The target is the HTH XrE protein: MGLAKFRKDAGLTLHQLAAKSGVNYQKIWQIEHGVIKAENIALKTAKKLADALDCDPQDLLTPDNEE

The starting binder is a nanobody, numbered sequentially rather than by an antibody scheme: QVQLVETGGGLVQPGGSLRLSCTASGFTSSIRQERWVRQAPGKGLEWLSGILRRDGFTTYADSVKGRFTISRDNAKNTLYLQMNSLQPDDTAVYFCAALARVYDSSGGRYGYVDYWGQGTQVTVSS

The predicted pose of the binder on its target:
């Protein structure tokens, strides 16, 4: 379960998520398109996105599958 | 385990209004995001509106903004969609869906599951 799934299910555009989270639009785009790997998202950035989407930062950094 | 049941669909004339309900049961405290989605005949799923559980933030598709209102009654575990100014191209099966956090047996890991209702038919015809 990745950033794009949480964002799209909540109905936020990239612009709306940027405004709600305070995270730069280009950074959100880079995360969703794999330019920035999910595992490499800075904790501060992950927290801002997670707070905006009502999830935890870890949901954005690791798969929801058991390993 | 969460079950979702939609009600309130029916036949309405153009310009009319309906209110859809989606009642959740089971482990409803696990729900984080809720949304309404519809499927018109011969078409794919169209996301309409969403609401976040933590802060109540609401979102709308441009196609329904100003006509539809999402809301929730926490005491009844019920999500609503108030639909006004309905037109024939709003005819569809309407689904509620919820994104819920689930934990494995150890309680230390979790994931997310989408739960969907069975849908309720809305028909707008003169």
């Amino acid at each position: 379960m990745g950033l794009a799934k949480f964002r799209k299910d909540a109905g936020l555009t990239l612009h709306q998520l940027a405004a709600k989270s305070g995270v730069n639009y280009q950074k959100i785009w880079q995360i969703e398109h794999g330019v920035i790997k999910a595992e490499n998202i800075a904790l501060k950035t992950a927290k801002k996105l997670a707070d905006a989407l009502d999830c935890d930062p870890q949901d954005l950094l690791t798969p929801d599958n058991e390993e | 385990q969460v079950q979702l049941v939609e009600t309130g669909g029916g036949l309405v004339q153009p310009g009319g209004s309906l209110r859809l309900s989606c009642t959740a049961s089971g482990f409803t405290s696990s729900i984080r995001q809720e949304r309404w989605v519809r499927q018109a005949p011969g078409k794919g799923l169209e996301w309409l509106s969403g609401i976040l559980r933590r802060d109540g933030f609401t979102t709308y598709a441009d196609s329904v903004k100003g006509r539809f209102t999402i809301s929730r009654d926490n005491a009844k575990n019920t999500l609503y969609l108030q639909m006004n100014s309905l037109q024939p191209d709003d005819t569809a099966v309407y689904f509620c869906a919820a994104l819920a956090r689930v934990y494995d047996s150890s309680g230390g890991r979790y994931g997310y599951v989408d739960y969907w209702g069975q849908g309720t038919q809305v028909t707008v015809s003169s």

All structures and effects here come from comparing computed models, not from measurements.

Is R32Y likely to be harmful to binding? No, it is predicted to be beneficial. In the binder's CDR1, Arg32 rests against target Asp54. Tyr32 instead lies against target Phe6, Cys55 and Asp59 and hydrogen-bonds to Asp59. An aromatic ring tipped with a hydroxyl seems to suit this partly nonpolar, partly acidic patch. This candidate becomes the parent, the design to build on and compare against.

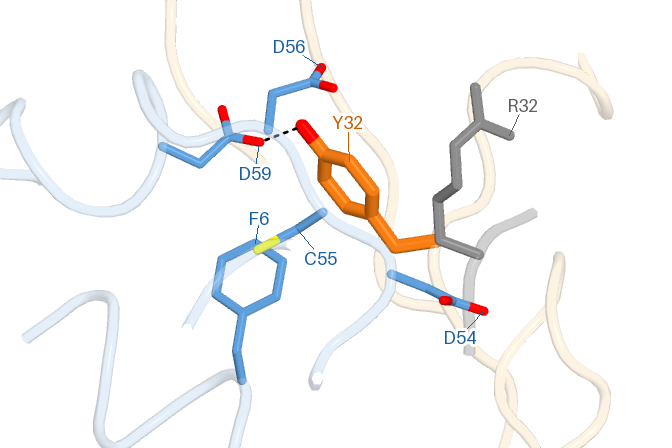
R32Y is shown with the old side chain in gray, the new one in orange, and target residues including Phe6, Cys55 and Asp59 in blue. Here and below, any dashes link polar atoms that lie close in one sampled model; only those that persist from model to model count as bonds in the text.

Should we expect the target to be bound less tightly after L52M+R54K+G111N? Yes, far less tightly, the model predicts. In the parent's CDR2, Leu52 touches target Leu53 and Asp54, and Arg54 hydrogen-bonds with that aspartate. Gly111, in CDR3, only grazes target Asp59. The candidate cannot be placed reliably on the target, and the loss cannot be assigned to any one mutation.

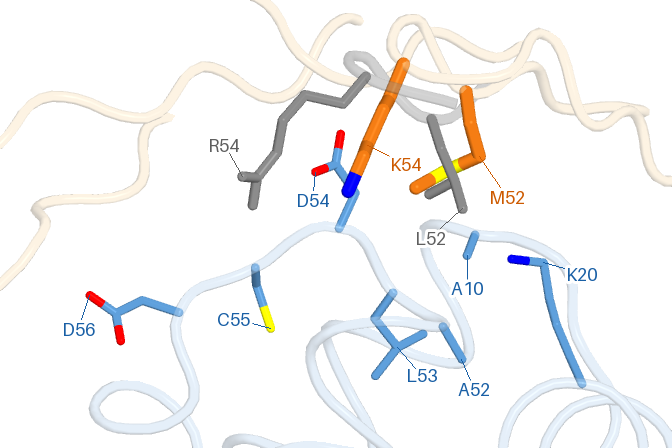
L52M and R54K are shown near target Leu53, Asp54 and Cys55.

Can I order G111V without worrying about losing binding? No, predicted binding drops sharply. Binder Gly111 hardly meets the target, and the candidate has no dependable pose, so contacts do not explain the result. A branched valine may be hard to accommodate among this parent's neighboring CDR3 residues.

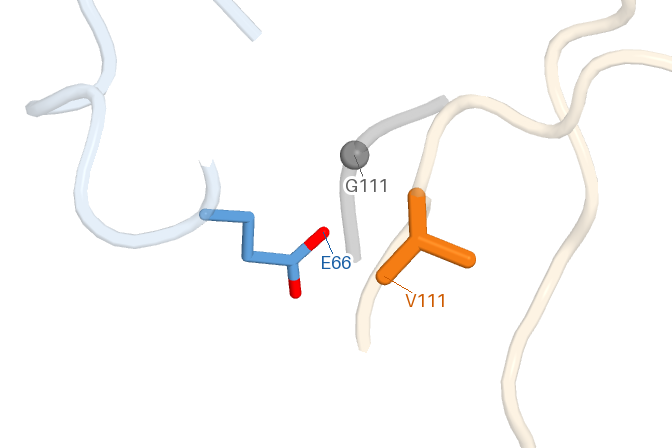
G111V is shown with target Glu66.

Is R101K likely to harm binding? Yes, it is predicted to be very harmful. Arg101 in the binder's CDR3 forms a salt bridge with target Asp56, whereas the lysine candidate yields no trustworthy complex. Since the positive charge is kept, arginine's longer reach or its broad hydrogen-bonding tip may be what matters.

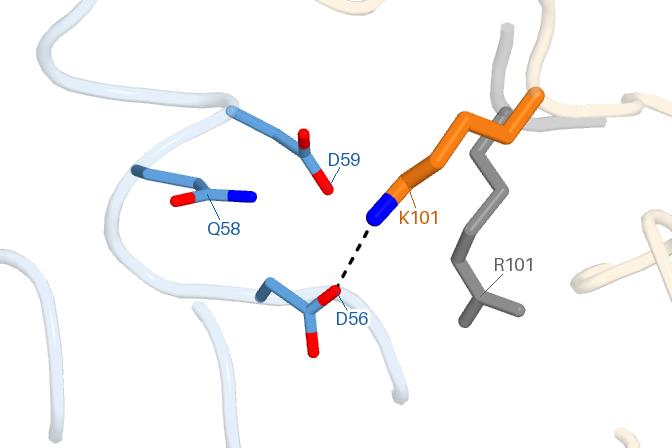
R101K is shown beside target Asp56, Gln58 and Asp59.

Will the modelled grip on the target loosen after Y32E? Yes, by a large margin. Binder Glu32 touches target Asp54 and Cys55 but gives up the tyrosine's contact with Phe6 and its hydrogen bond to Asp59. It also brings a negative charge close to target Asp56 and Asp59, so repulsion probably compounds the loss of the ring.

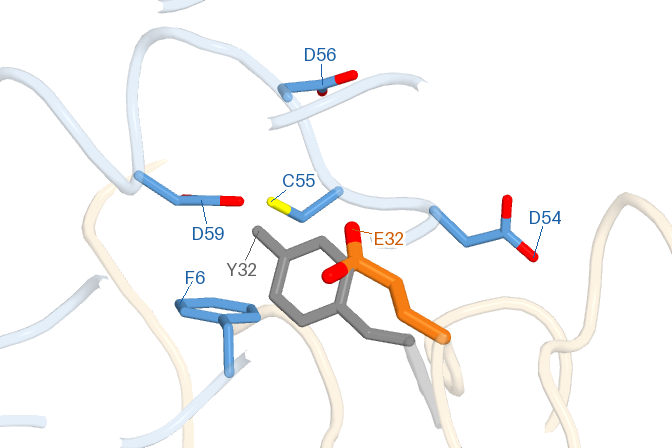
Y32E is shown among target Phe6, Asp54, Cys55, Asp56 and Asp59.

Can I order R109S and expect to keep binding? No, binding likely falls steeply. In the parent's CDR3, Arg109 lies along target Asp56 and Gln58 and forms a salt bridge with Asp56. Ser109 offers just a hydrogen bond to target Asp59. A short, neutral side chain appears to be a poor substitute for a long, positive one on this acidic surface.

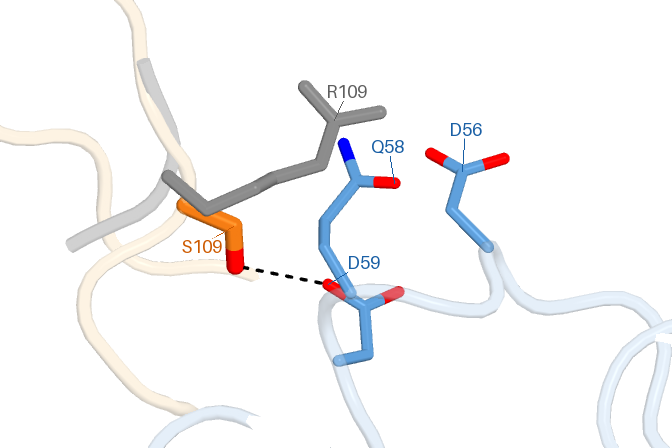
R109S is shown with target Asp56, Gln58 and Asp59.

Is Y112E likely to be harmful to binding? Yes, severely so in the prediction. Tyr112 in the binder's CDR3 sits against target Gly2, Phe6 and Asp59 and hydrogen-bonds to the Gly2 backbone. The candidate's placement is too uncertain to interpret, but glutamate would plausibly cover Phe6 poorly and be repelled by Asp59.

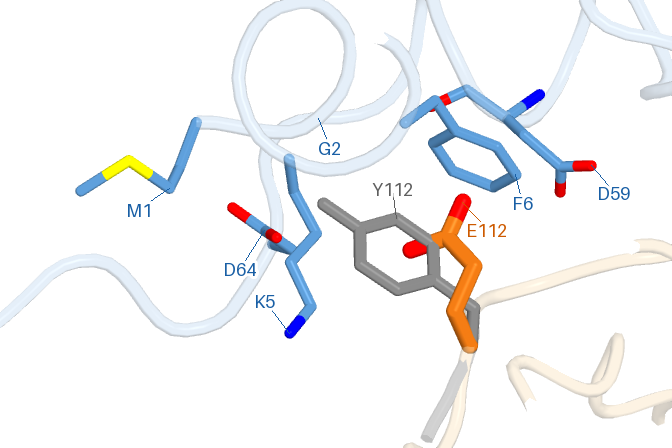
Y112E is laid onto the parent's pose, near target Gly2, Phe6 and Asp59.

Is the target expected to be held less tightly after Q33T+L52D+Y112V? Yes, much less tightly, according to the model. The parent's Gln33, in CDR1, hydrogen-bonds to the backbone of target Phe6 and Ala10, which a shorter threonine might not reach. L52D would put an acid beside target Asp54, and Y112V removes a ring from beside Phe6. No reliable pose emerges, and these possible causes cannot be separated here.

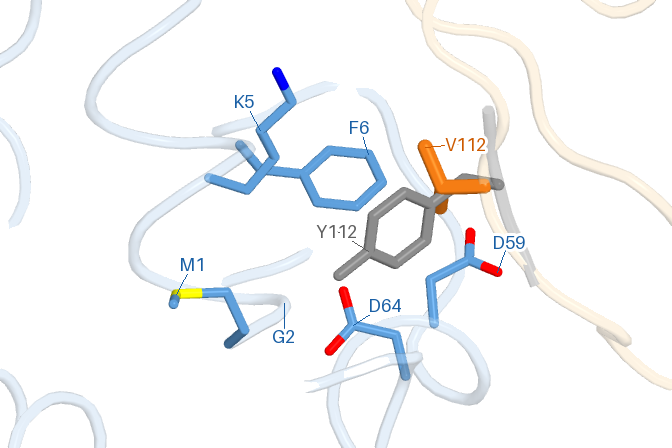
Y112V is overlaid on the parent's pose, with target Met1, Phe6 and Asp59.

Can I order Q33M+D55N+Y112D without fear of losing binding? No, a large drop is predicted. The binder gives up the hydrogen-bonding amide of Gln33 and the charge that pairs its CDR2 residue Asp55 with target Lys20. It also gains an acid where Tyr112 meets target Asp59. Any of these could contribute, and the model settles on no convincing arrangement.

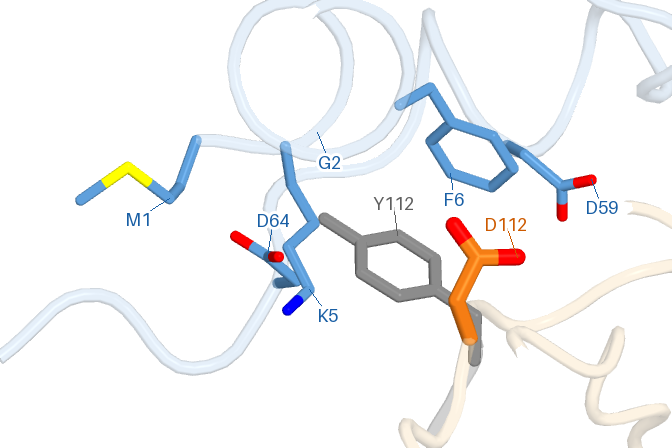
Y112D is laid onto the parent's pose, beside target Gly2, Phe6 and Asp59.

Is Q33F likely to hurt binding? Yes, it likely hurts a great deal. Besides bonding to the target's backbone, binder Gln33 fits against Asp9 and Ala10 in a target helix. Phenylalanine is bulkier, and its side chain cannot make those hydrogen bonds, which may be why this candidate has no well-defined position on the target.

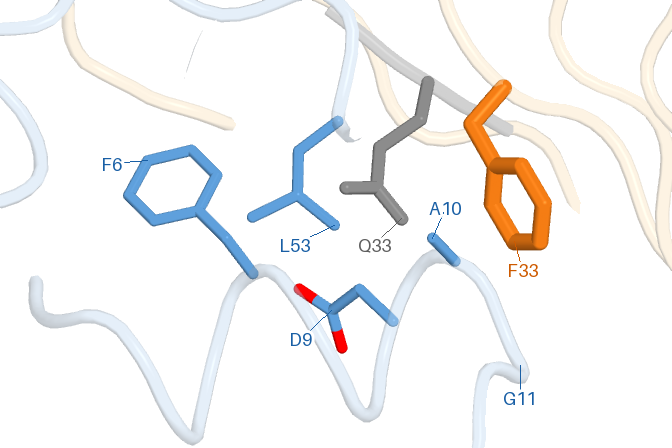
Q33F is shown with target Phe6, Asp9, Ala10 and Gly11.

Will predicted binding be less tight after Q33M alone? Yes, far less tight, and again the modelled complex is unreliable. Methionine is flexible and close to glutamine in size, but has no amide. Taken with the phenylalanine result, this suggests that binder position 33 needs to hydrogen-bond to the target's backbone as well as fill space.

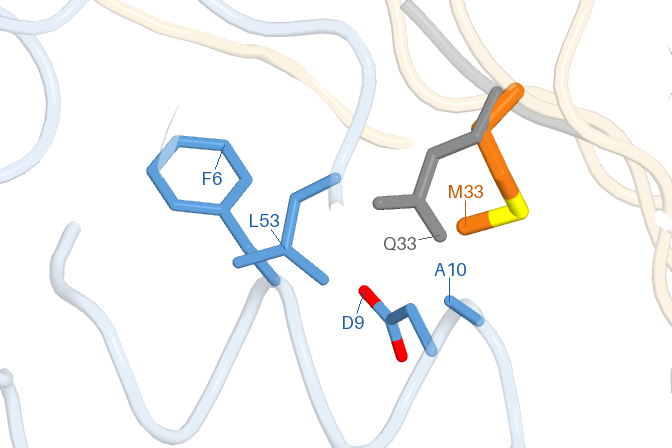
Q33M is shown near target Phe6, Asp9 and Ala10.

Can I order Y32H without worrying about binding? No, binding likely drops. Binder His32 hydrogen-bonds to the side chain and backbone of target Asp54, but loses the tyrosine's contacts with Phe6, Cys55 and Asp59. The salt bridge from binder Arg35 to target Asp9 also disappears. The smaller ring seems unable to span the same patch, though it costs less than glutamate does.

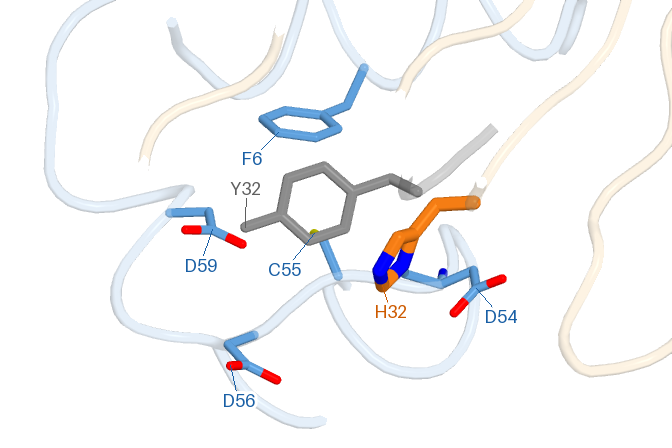
Y32H is shown beside target Phe6, Asp54, Cys55 and Asp59.

Is V113R likely to be harmful to binding? No, it is likely beneficial. Neither valine nor arginine at this CDR3 position keeps a consistent contact with the target, and binder Arg109 even loses its salt bridge to target Asp56, so the contacts do not explain the gain. Extra positive charge near an acidic target may help. This candidate, carrying R32Y+V113R, becomes the parent.

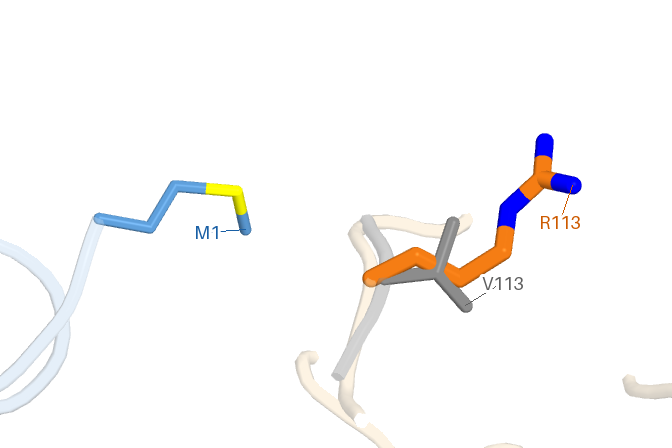
V113R is shown with target Met1.

Should we expect the target to be bound less tightly after Y112V? No, about equally tightly in the model. Binder Val112 loses the tyrosine's hydrogen bond to the backbone of target Gly2, but still touches Phe6 and Asp59 and adds Met1. Compact nonpolar contact appears to be enough at this position. With no clear gain, the parent stays as it is.

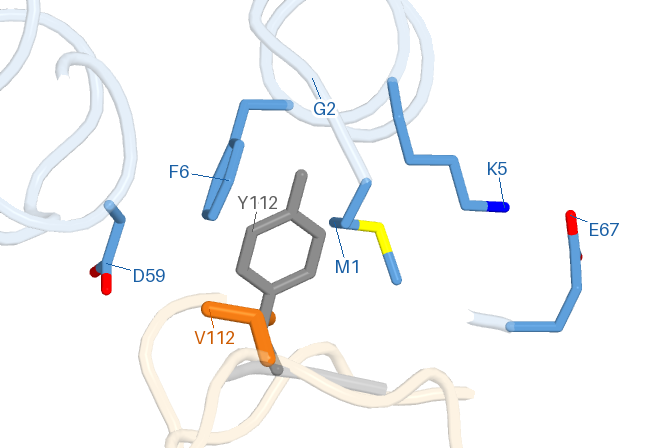
Y112V is shown among target Met1, Gly2, Phe6 and Asp59.

Can I order R53L+G111V+Y112V without worrying about losing binding? Yes, predicted binding improves greatly. In CDR2, binder Leu53 only brushes target Asp54, as the arginine does in the parent. In CDR3, Val111 reaches target Asp64, while Val112 sits against target Met1, Phe6 and Asp59. In this complex, binder Arg109 and Arg113 both form salt bridges with target Asp64.

G111V alone is very damaging in an earlier parent, and Y112V alone is neutral in this one, so the effect of Val111 seems to depend on the residues around it. R53L is not tested alone, and no single mutation can take the credit. All three pass into the new parent.

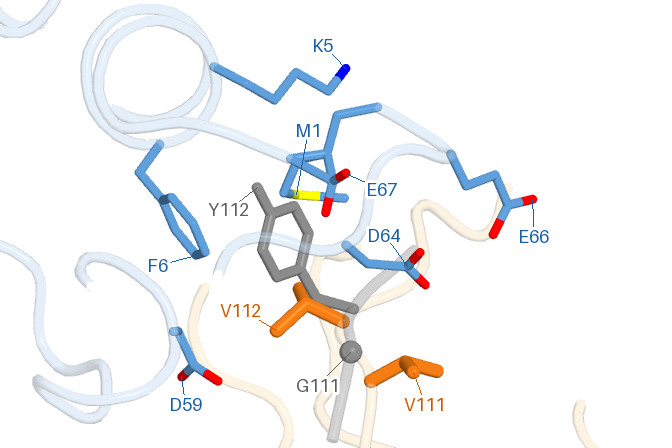
Y112V and G111V are shown with target Met1, Phe6, Asp59 and Asp64.

Is V112I likely to harm binding? Yes, it is predicted to be harmful. Binder Ile112 touches the same target residues as valine: Met1, Phe6 and Asp59. However, binder Arg109 and Arg113 lose their salt bridges to target Asp64, and Arg113 no longer rests on target Glu66. The extra carbon may nudge CDR3 enough to disturb these neighbors, and the parent keeps its valine.

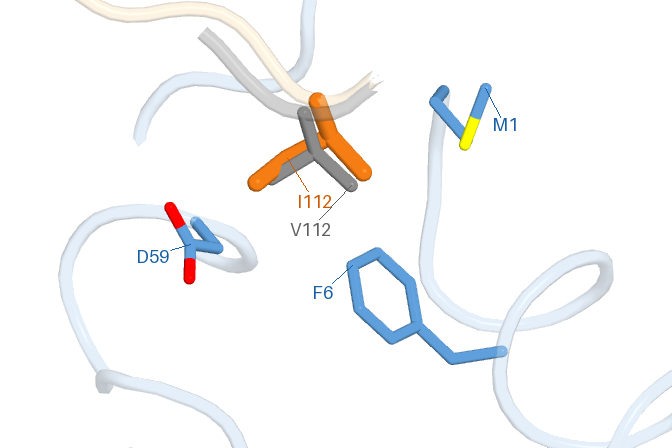
V112I is shown against target Met1, Phe6 and Asp59.

Will the modelled hold on the target weaken after D55S? No, it is expected to stay about the same. Binder Asp55 forms a salt bridge with target Lys20 but sits near the like charge of target Asp54. Ser55 gives up the bridge, keeps the backbone hydrogen bond to Asp54 and adds another through its side chain. These changes plausibly cancel, and the mutation is not carried forward.

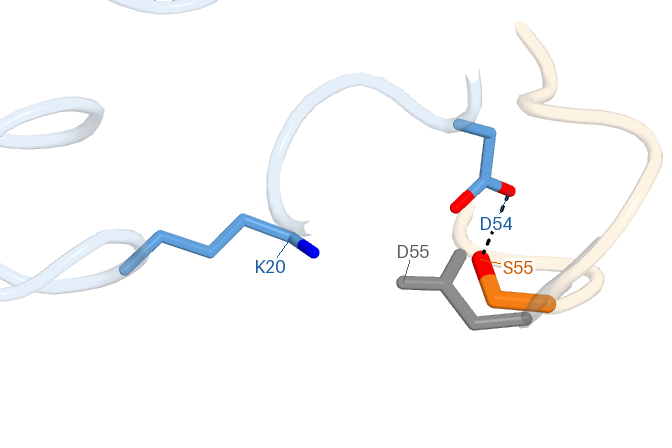
D55S is shown with target Lys20 and Asp54.

The best design overall carries R32Y+R53L+G111V+Y112V+V113R. Its interface is modelled with confidence, and it is predicted to bind far better than the starting nanobody.

Its sequence is: QVQLVETGGGLVQPGGSLRLSCTASGFTSSIYQERWVRQAPGKGLEWLSGILLRDGFTTYADSVKGRFTISRDNAKNTLYLQMNSLQPDDTAVYFCAALARVYDSSGGRYVVRDYWGQGTQVTVSS

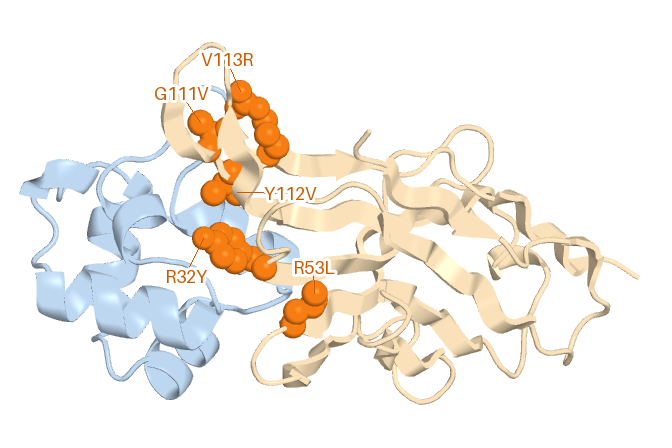
The whole final complex is shown with the target in pale blue, the binder in pale orange, and the side chains that differ from the start as orange spheres.

Against this target, the predictions favor a binder that surrounds target Phe6 and hydrogen-bonds to the nearby backbone. In CDR1, that means tyrosine at 32, for its ring and its reach to target Asp59, and glutamine at 33, for its amide. In CDR3, position 112 accepts tyrosine or valine, with the best result coming from valines at both 111 and 112 together with binder Leu53. Binder Arg35, Trp47, Phe57, Thr59, Leu99 and Asp114 also line the interface, though their preferences are untested, and binder Leu52 and Arg54 are changed only in combinations.

The predictions also favor arginines at binder positions 101, 109 and 113, facing the target's acidic stretch from Asp56 to Glu66, while position 55 takes either aspartate or serine. They argue against acids at binder positions 32 and 112, histidine at 32, nonpolar replacements at 33, lysine at 101, serine at 109 and isoleucine at 112. Valine at 111 is favored only alongside the other mutations of the best design, so it is safest to carry them as a set.